# Optimising a nanobody against an archaeal MarR-type HTH domain: a step-by-step walkthrough

The target is a MarR-type helix-turn-helix domain from Candidatus Thorarchaeota, possibly one domain of a longer protein. MarR-family proteins are typically DNA-binding transcription regulators.

Target sequence: MAFQLPGSALVVLRSLARSGPMSPKEITSTTKLPPRTVSSAIKRLSRLRLLRRVPDLQDMRKCLYGPNLEVAKEMVTKYGSDSMVAVQLSLILAVR

The binder is a nanobody (VHH) of 125 residues. Residue numbers run sequentially along each chain, so they won't match Kabat or IMGT numbering.

Starting binder sequence: QVQLQESGGGLVQAGGSLRLSCAASGRTFRIAAMGWFRQAPGKEREFVATIYAGFQYTYYTDSVKGRFTISRDNAKNTVYLQMNSLKPDDTAVYYCAAGFDIGSDPRDRSPKVYWGQGTQVTVSS

Structure prediction before any mutation:
């Protein structure tokens, strides 16, 4: 049983790696995924520590989700570069 | 707790350049975003530029695009604002800000954004 990220989580993480931190509303509009799918992807990625929440410095009443690329690199090392999840994350790391 | 110290301000003629620095000390591992703001006399503080973790995510207010560049030296915990082609309208006190990773400790009630004391930039015509 090979550990890997669901497709919707990959779409969300790739979008954040490409565009930088976004609110859930911005993620939804950018990815064109249903809002509940985005919410579920955020929860999954947060449990894996692949996202971080930061204050929006342009509007400090709200928060953005950004990719945690250091955790992504750690996971590639931890699972080995030929594992399914490491391949997925290596492609995300290359997007930037 | 993070302390931020700005430097590099001063008086410069229009068309000139300045480089602002902001050195962070304390719990710098929690910093996920740093940015610059400015406040001209009689005006509200406005956003200038921000840099998020990893130098590839930078954002600027429209009036400074192409003239100002934000960068960060992770080894020195220092963020910079290179200001070129300065105009009198850029005259302001420039403030450094740092935003913490909010998910680090949900029981932490400390401020999530820290501010420096500011450095004056004056651009004469």
């Amino acid at each position: 049983m090979a550990f890997q990220l669901p497709g919707s989580a990959l779409v969300v993480l790739r979008s954040l790696a490409r565009s930088g931190p976004m609110s859930p509303k911005e993620i939804t509009s950018t990815t064109k995924l249903p809002p509940r799918t985005v919410s579920s992807a955020i929860k999954r990625l947060s449990r894996l520590r692949l996202l971080r929440r930061v204050p929006d410095l342009q509007d400090m009443r709200k928060c953005l989700y950004g990719p945690n690329l250091e955790v992504a690199k750690e996971m590639v090392t931890k699972y080995g570069s030929d594992s399914m999840v490491a391949v997925q994350l290596s492609l995300i790391l290359a997007v930037r | 707790q993070v302390q931020l110290q700005e430097s590099g301000g001063g008086l410069v003629q229009a068309g000139g350049s300045l480089r602002l620095s902001c050195a962070a000390s304390g719990r710098t591992f929690r910093i996920a975003a740093m940015g610059w703001f400015r406040q001209a006399p009689g005006k509200e503080r406005e956003f200038v530029a921000t840099i998020y973790a990893g130098f590839q995510y930078t954002y600027y207010t429209d009036s400074v695009k192409g003239r100002f560049t934000i960068s960060r030296d992770n080894a020195k915990n220092t963020v910079y604002l290179q200001m070129n082609s300065l105009k009198p309208d850029d005259t302001a006190v420039y403030y450094c800000a740092a935003g913490f990773d909010i998910g680090s400790d949900p029981r932490d009630r400390s401020p999530k954004v820290y501010w420096g004391q500011g450095t004056q930039v004056t651009v004469s015509s």

The site is a mostly nonpolar patch with positive charge at one side. A helix end and the loop after it supply Ala17, Ser19, Gly20 and Pro21 of the target. A strand supplies Arg52, Arg53, Val54 and Pro55, and Leu57, Gln58 and Met60 follow in a loop. Cys63, Leu64 and Pro67 lie close by.

In the starting model, the binder's CDR2 tyrosines cover the helix end, CDR3 runs along the strand, and CDR1 and framework residues cover Val54, Leu57 and Met60. Everything here, structures and outcomes alike, is computed: the verdicts come from a model's own scoring of the interface, and nothing has been measured at the bench.

Each step tries its edits on the working design, meaning the best version so far. Edits carry forward only if the prediction improves.

## 1. Y52L and I102T

This step makes Y52L in CDR2 and I102T in CDR3. On the matter of this pair, binding is predicted to suffer badly, so the working design stays as it was.

Tyr52 rests on the target's Pro21, Val54 and Leu64; Leu52 keeps only Pro21. Ile102 pairs backbone to backbone with Arg53 and fills the space around Arg53, Val54, Pro55 and Cys63, whereas Thr102 makes only slight contact with Arg53. A likely reason is lost nonpolar contact at both positions, though the pair can't be separated.

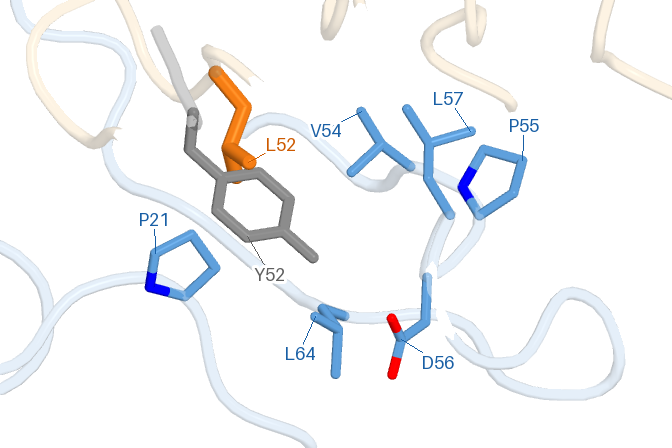
Close-up of Y52L, with the old side chain in gray, the new one in orange and target residues, including Pro21, Val54 and Leu64, in blue. These views use one predicted model apiece and draw its polar contacts as dashes; only those that persist from model to model count as bonds in the text.

## 2. T50H, Q56K and F100E

Two edits fall in CDR2, T50H and Q56K, and one in CDR3, F100E. The predicted consequence of the trio: weakened binding. The working design is unchanged.

His50 actually gains contact with the target's Leu57, where Thr50 had little. Gln56 had only a light touch on Leu69 and Arg96, and Lys56 has no steady partner. Phe100 grazed Arg53, Val54 and Pro55, while Glu100 grazes Pro55 alone. One plausible factor is that Lys56 brings positive charge towards Arg96, but the three edits arrive together.

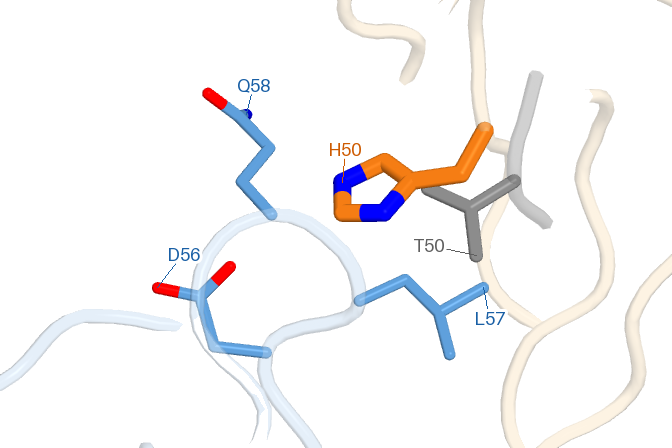
Close-up of T50H near the target's Asp56, Leu57 and Gln58.

## 3. A32T and Y59L

Here A32T changes CDR1 and Y59L changes CDR2. For binding to the target, the pair is predicted to be strongly detrimental, and neither edit is kept.

Thr32 still covers Val54 and adds contact with Arg52, so its own contacts don't account for the drop. Tyr59 is different: its side chain hydrogen-bonds to the backbone of the target's Ser19, and Leu59 merely brushes Gln58. Leucine has no hydroxyl to make that bond, which may explain part of the loss. Ile102 also gives up its contact with Val54.

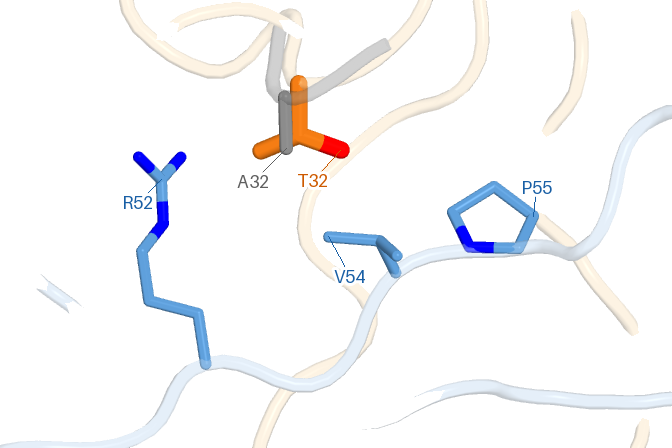
Close-up of A32T beside the target's Arg52, Val54 and Pro55.

## 4. I102L and V113D

Both edits are in CDR3: I102L and V113D. Of the two, the working design and the double variant, the predicted better binder of the target is the working design, by a wide margin.

Leu102 keeps the backbone pairing with Arg53 and its contact with Arg53 and Cys63, but loses Val54 and Pro55. Val113 sits among Pro55, Leu57 and Met60; Asp113 retains only Met60. The whole pose shifts, and framework residues Phe37 and Trp115 lose Met60 as well. Putting a charge into a nonpolar pocket is a reasonable suspect, but I102L isn't cleared by this test.

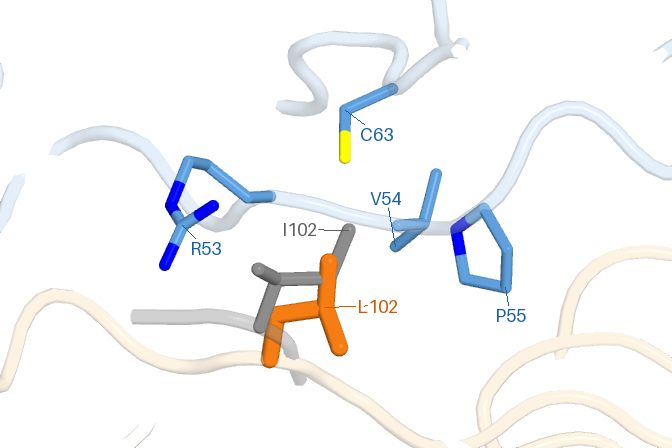
Close-up of I102L with the target's Arg53, Val54, Pro55 and Cys63.

## 5. T50S and Q56Y

This step returns to two CDR2 positions with T50S and Q56Y. Bottom line on the pair: improved binding, according to the prediction. Both edits carry forward, and the working design now has Ser50 and Tyr56.

Ser50 settles against the target's Leu57, which Thr50 hardly reached. Tyr56 lies against Arg96, where Gln56 made only glancing contact. Asp101 also gains packing against Arg52. The broad aromatic ring of tyrosine probably suits the long arginine side chain, though the share owed to each edit is unknown.

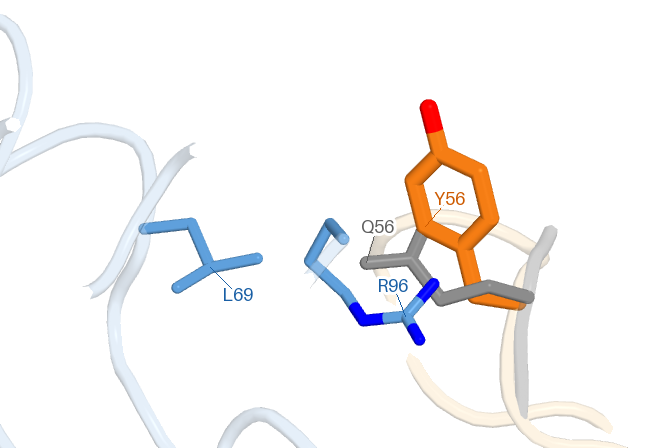
Close-up of Q56Y near the target's Leu69 and Arg96.

## 6. R30D, Y57S and G103D

The edits are R30D in CDR1, Y57S in CDR2 and G103D in CDR3. On the matter of these three, binding is predicted to suffer, and the working design stands.

Asp103 gains a salt bridge with the target's Arg53, while Asp30 loses the light contact Arg30 had with Arg52. The largest change is at 57. Tyr57 hydrogen-bonds through its side chain to the backbone of Ala17 and covers Ala17, Ser19, Gly20, Pro21, Pro67 and Arg96; Ser57 only skims Ser19, Gly20 and Pro21. Serine is probably too small to replace that surface, and the new salt bridge doesn't make up the difference.

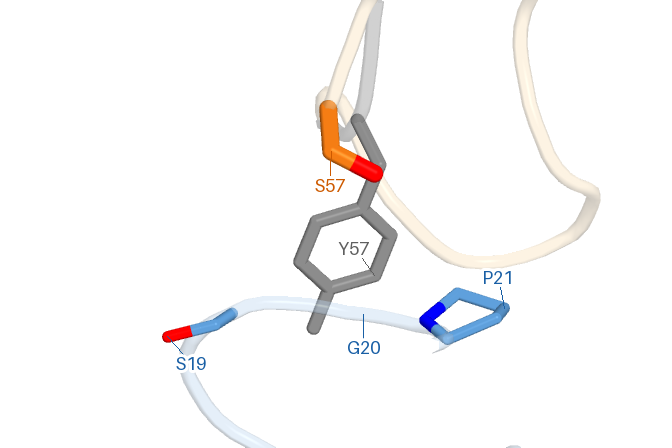
Close-up of Y57S by the target's Ser19, Gly20 and Pro21, with the old binder laid onto the new pose.

## 7. A32L and D101L

A32L is in CDR1 and D101L in CDR3. The predicted consequence of the two together: weakened binding. Neither is carried forward.

Leu32 adds Pro55 to the existing contact with Val54. Asp101 had a salt bridge with the target's Arg52; Leu101 moves to Arg53 and Pro55 instead. Next door, Ile102 loses its backbone pairing with Arg53, and Tyr56 comes away from Arg96. Loss of the negative charge facing Arg52 may matter here, and the extra nonpolar contact doesn't compensate.

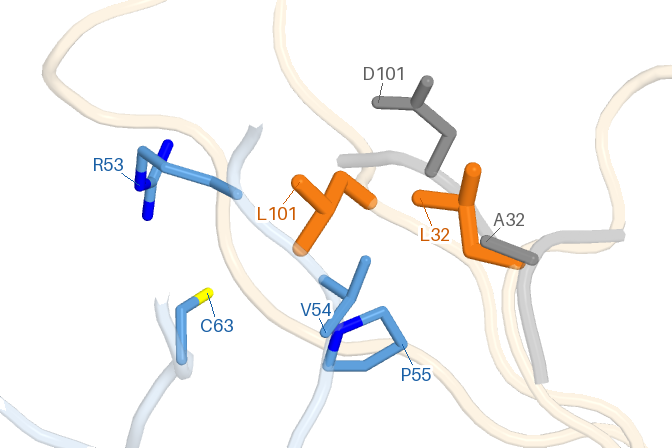
Close-up of D101L and A32L with the target's Arg53, Val54, Pro55 and Cys63, the old binder laid onto the new pose.

## 8. Y52F, Y57H and G99S

Y52F and Y57H alter CDR2, and G99S alters CDR3. For binding to the target, this set is predicted to be strongly detrimental, so the working design is unchanged.

Phe52 holds Pro21 and Val54 and adds Leu64, and Ser99 gains Pro55. His57, however, keeps only a faint contact with Ser19, having lost the hydrogen bond to Ala17 and the broad coverage Tyr57 provided. Tyr56 also leaves Arg96. The smaller, more polar histidine looks like a poor stand-in for tyrosine, but the three edits are not separated.

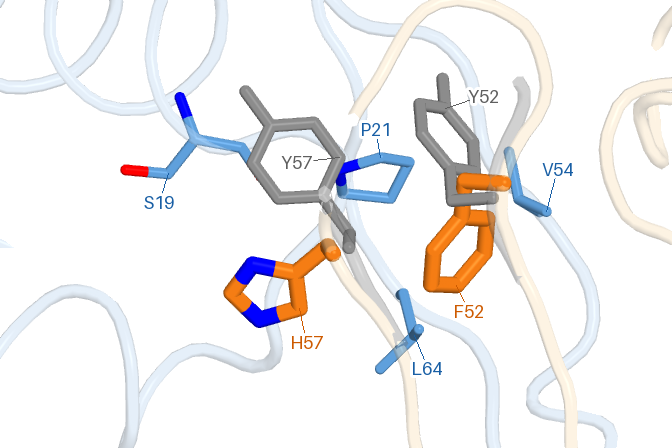
Close-up of Y57H and Y52F around the target's Ser19, Pro21, Val54 and Leu64, with the old binder laid onto the new pose.

## 9. Y52I and D101G

This step combines Y52I in CDR2 with D101G in CDR3. Of the two, the working design and the double variant, the better binder of the target is predicted to be the working design, and clearly so.

Ile52 keeps Pro21 but loses Val54. Gly101 has no side chain to face Arg52, so the salt bridge goes and only light contact with Arg53 and Pro55 remains. The pose shifts, and Tyr57 loses its packing on Ala17 and Ser19. The missing charge at 101 is one likely contributor.

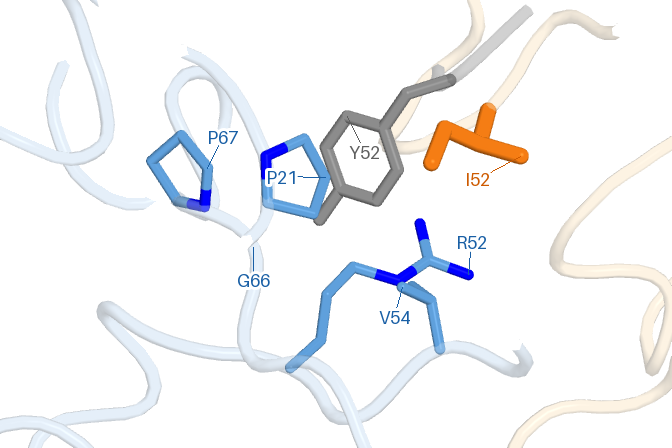
Close-up of Y52I near the target's Pro21, Arg52, Val54, Gly66 and Pro67.

## 10. A33N, G35P and G103E

The edits are A33N and G35P in CDR1, plus G103E in CDR3. Bottom line on the trio: much poorer binding is predicted, and all three are dropped.

In the working design, Ala33 sits on the target's Leu57, Gly35 lightly touches it, and Gly103 lightly touches Arg53. For the variant, the model can't settle on a trustworthy placement, so there are no new contacts to interpret. Proline's rigidity at 35 might disturb the loop, but that is only a possibility.

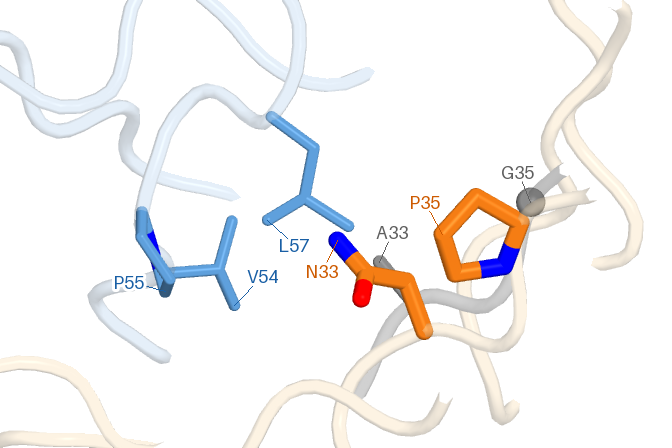
Close-up of A33N and G35P near the target's Val54, Pro55 and Leu57.

## 11. D101P and I102L

Two neighbours in CDR3 change: D101P and I102L. On the matter of this pair, binding is predicted to suffer, and the working design keeps Asp101 and Ile102.

Pro101 still rests on the target's Arg52 but cannot form the salt bridge. Leu102 preserves the backbone pairing with Arg53 and contact with Arg53 and Cys63, yet again loses Val54 and Pro55. Tyr56 also separates from Arg96. The lost charge at 101 is a sensible partial explanation, with I102L still untested on its own.

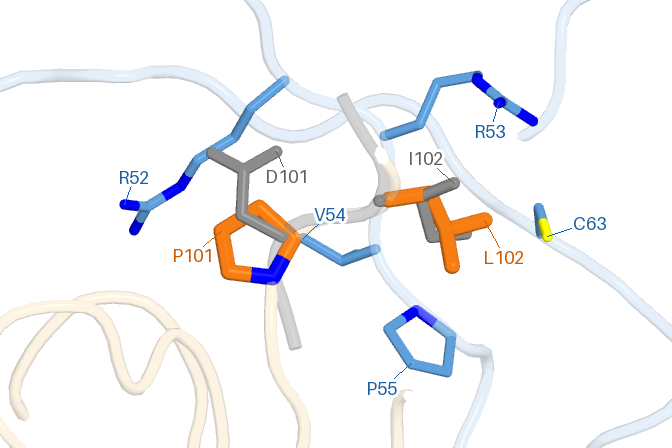
Close-up of I102L and D101P with the target's Arg52, Arg53, Val54, Pro55 and Cys63.

## 12. G35L and Y52M

G35L is in CDR1 and Y52M in CDR2. The predicted consequence of the two: severely weakened binding. The working design does not change.

Gly35 has slight contact with the target's Leu57, and Tyr52 covers Pro21 and Val54. The variant's complex is not modelled reliably, so what Leu35 and Met52 would touch is unknown. Leucine is far bulkier than glycine and may not fit at 35, but the contacts can't confirm it.

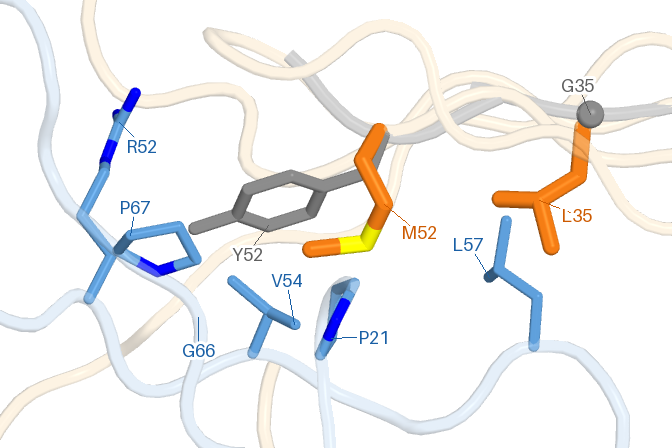
Close-up of Y52M and G35L near the target's Pro21, Val54 and Leu57, with the variant laid onto the earlier design's pose.

## 13. R30E, Y52D and I102G

This step makes R30E in CDR1, Y52D in CDR2 and I102G in CDR3. For binding to the target, the set is predicted to be strongly detrimental, and nothing is carried forward.

Arg30 matters little by contact, only brushing Arg52. Tyr52 and Ile102 do more, covering Pro21 and Val54 in one case and Arg53 through Cys63 in the other. Once more the predicted placement is too uncertain to read. Replacing two large nonpolar contacts with a charge and a bare glycine is the likeliest problem.

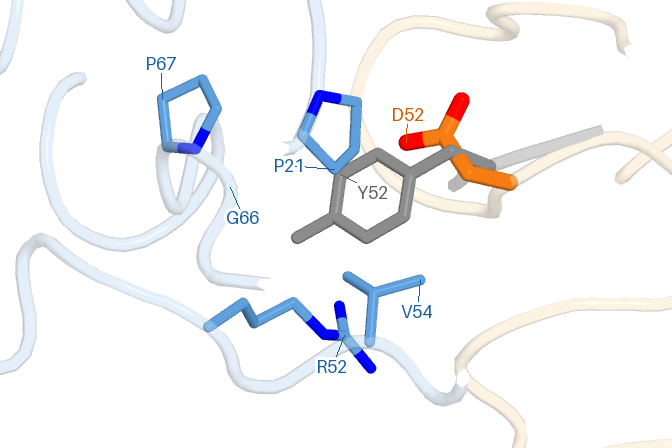
Close-up of Y52D near the target's Pro21, Arg52, Val54, Gly66 and Pro67.

## 14. Y59F and G99L

Y59F is in CDR2 and G99L in CDR3. Of the two, the working design and the double variant, the predicted better binder of the target is the working design, by a large margin.

Locally, both edits seem to gain: Phe59 rests on Pro21, and Leu99 reaches Pro55 and Met60. Elsewhere, Ala32 loses Val54, Ala33 loses Leu57 and Phe37 loses Met60. The bulk of Leu99 may be pushing neighbours away from the surface, but the contacts don't settle which edit does the damage.

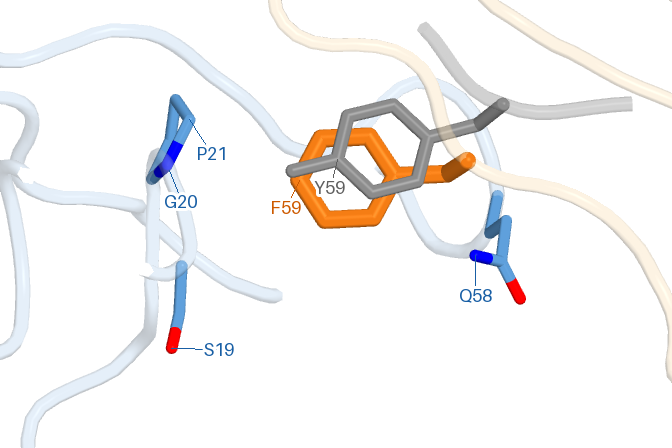
Close-up of Y59F with the target's Ser19, Gly20, Pro21 and Gln58.

## 15. Y52L and D101S

Y52L in CDR2 now comes with D101S in CDR3. Bottom line on the pair: much poorer binding is predicted, and the working design remains in place.

Leu52 keeps Pro21 and loses Val54. Ser101 has only weak contact with the target's Arg52 and Arg53, without the salt bridge Asp101 made. Val113 also drops Pro55. Serine is polar but uncharged, so it can't replace aspartate's attraction to Arg52, a probable part of the loss.

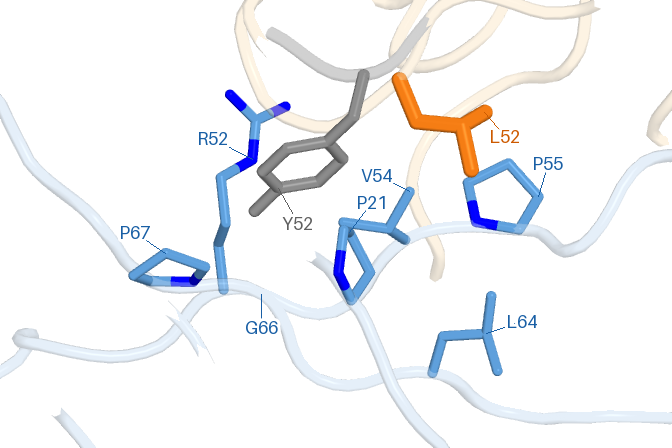
Close-up of Y52L near the target's Pro21, Val54, Leu64, Gly66 and Pro67.

## 16. I31D and D101I

This step puts an aspartate into CDR1 with I31D and removes one from CDR3 with D101I. On the matter of the pair, binding is predicted to suffer, so neither edit is kept.

Asp31 forms a salt bridge with the target's Arg52, in effect taking over from Asp101. Ile101 covers Arg53, Val54, Pro55 and Cys63. Even so, Ile102 loses its backbone pairing with Arg53, Ala32 loses Val54 and Tyr56 loses Arg96. Bulky Ile101 may be crowding its neighbour out of place, which the rebuilt salt bridge doesn't offset.

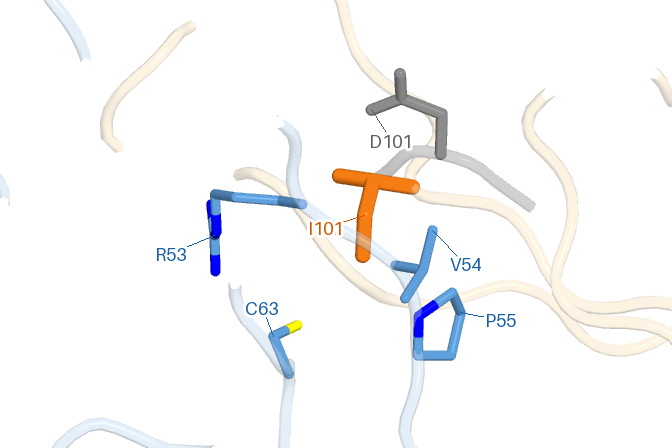
Close-up of D101I with the target's Arg53, Val54, Pro55 and Cys63, the old binder laid onto the new pose.

## 17. A33L, F55G and I102L

The edits are A33L in CDR1, F55G in CDR2 and I102L in CDR3. The predicted consequence of the three: strengthened binding. All three join Ser50 and Tyr56 in the working design.

Leu33 covers Val54 and Pro55 as well as the Leu57 that Ala33 already reached. Position 55 has no steady contact before or after. Leu102 this time keeps everything Ile102 had: the backbone pairing and all four neighbours. Tyr52 gains a side-chain hydrogen bond to the backbone of Gly66 and contact with Pro67. Larger nonpolar cover from Leu33 is a plausible driver, but no single edit earns the credit.

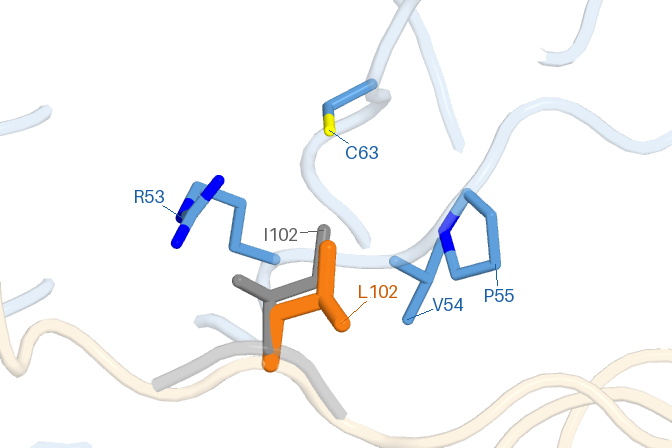
Close-up of I102L with the target's Arg53, Val54, Pro55 and Cys63.

## 18. Y52F and Y57I

Both edits replace CDR2 tyrosines: Y52F and Y57I. For binding to the target, the pair is predicted to be strongly detrimental, and both tyrosines stay.

Tyr52 now hydrogen-bonds through its side chain to the backbone of Gly66 and Pro67; Phe52 rests on Pro21 and Val54 instead. Ile57 holds Gly20 and Pro21 but gives up the hydrogen bond to Ala17, along with contact with Ala17, Ser19, Pro67 and Arg96. Neither replacement has a hydroxyl, so the lost hydrogen bonds are a likely cause.

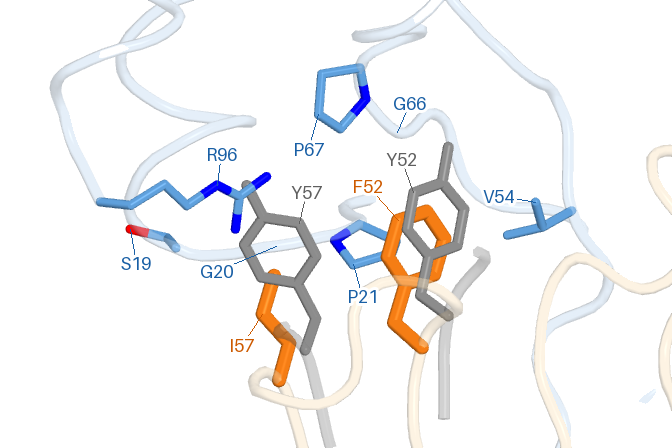
Close-up of Y57I and Y52F around the target's Ser19, Gly20, Pro21, Gly66, Pro67 and Arg96.

## 19. L33I, Y52R and F100Y

The edits are L33I in CDR1, Y52R in CDR2 and F100Y in CDR3. Of the two, the working design and the triple variant, the better binder of the target is predicted to be the working design.

Ile33 still finds nonpolar company in Pro21, Val54, Leu57 and Leu64, and Tyr100 touches the surface as lightly as Phe100 did. Arg52 forms salt bridges with the target's Glu26 and Asp56, but the pose shifts and Tyr57 loses its hold on Ala17 and Ser19. The new charge pairs probably cost more in displaced contacts than they return.

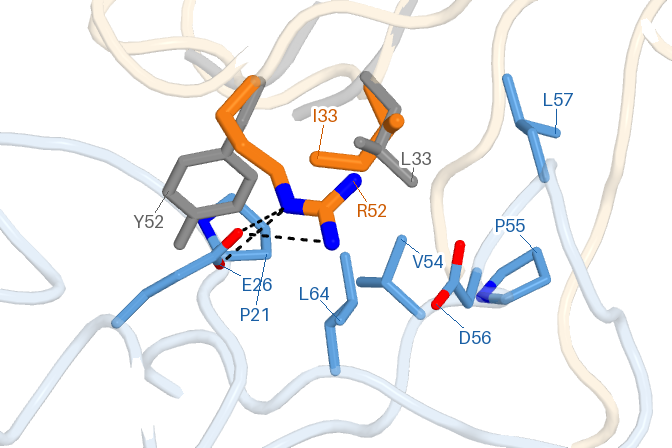
Close-up of Y52R and L33I with the target's Pro21, Glu26, Val54, Asp56, Leu57 and Leu64, the old binder laid onto the new pose.

## The final design

The overall best is the design from step 17, carrying A33L, T50S, F55G, Q56Y and I102L. Its predicted binding is far better than the starting design's, and its modelled interface is confident.

Final binder sequence: QVQLQESGGGLVQAGGSLRLSCAASGRTFRIALMGWFRQAPGKEREFVASIYAGGYYTYYTDSVKGRFTISRDNAKNTVYLQMNSLKPDDTAVYYCAAGFDLGSDPRDRSPKVYWGQGTQVTVSS

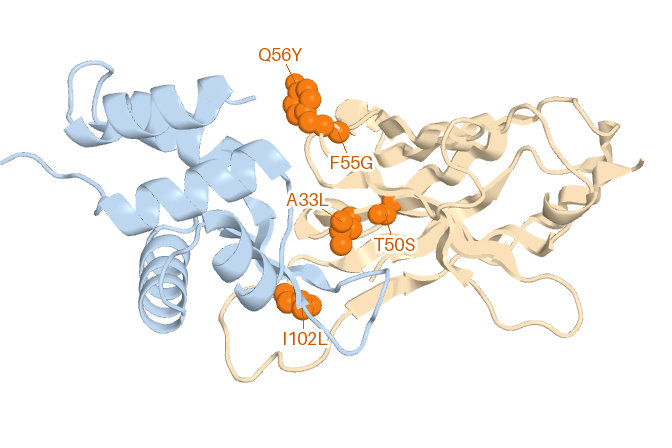
The whole final complex, with the target in pale blue, the binder in pale orange and the side chains that differ from the start as orange spheres.

## What this target wants from a binder

The predictions favour a tyrosine at 57, reaching Ala17 by hydrogen bond and covering the helix end; serine, histidine and isoleucine there all sit in losing sets. Tyrosine at 52 also looks worth keeping, since aliphatic, charged and phenylalanine replacements all lose, though always alongside other edits. Tyr59 follows the same pattern with only two tests, and Tyr56 against Arg96 belongs to a winning pair.

In CDR3, a nonpolar residue at 102 suits the Arg53 to Cys63 stretch. Leucine appears in two losing sets and one winning set, so its partners seem to matter. Aspartate at 101 suits Arg52, and every uncharged replacement falls in a losing set. Val113 is best left nonpolar, on the evidence of one mixed test. In CDR1, leucine at 33 fits the patch around Val54, Pro55 and Leu57.

What to avoid, as far as these predictions go, is trading the tyrosines for small or aliphatic side chains, or counting on a new salt bridge to rescue a disturbed interface. Bulk or proline at Gly35 is also risky, although both tests came with other edits and gave no readable pose.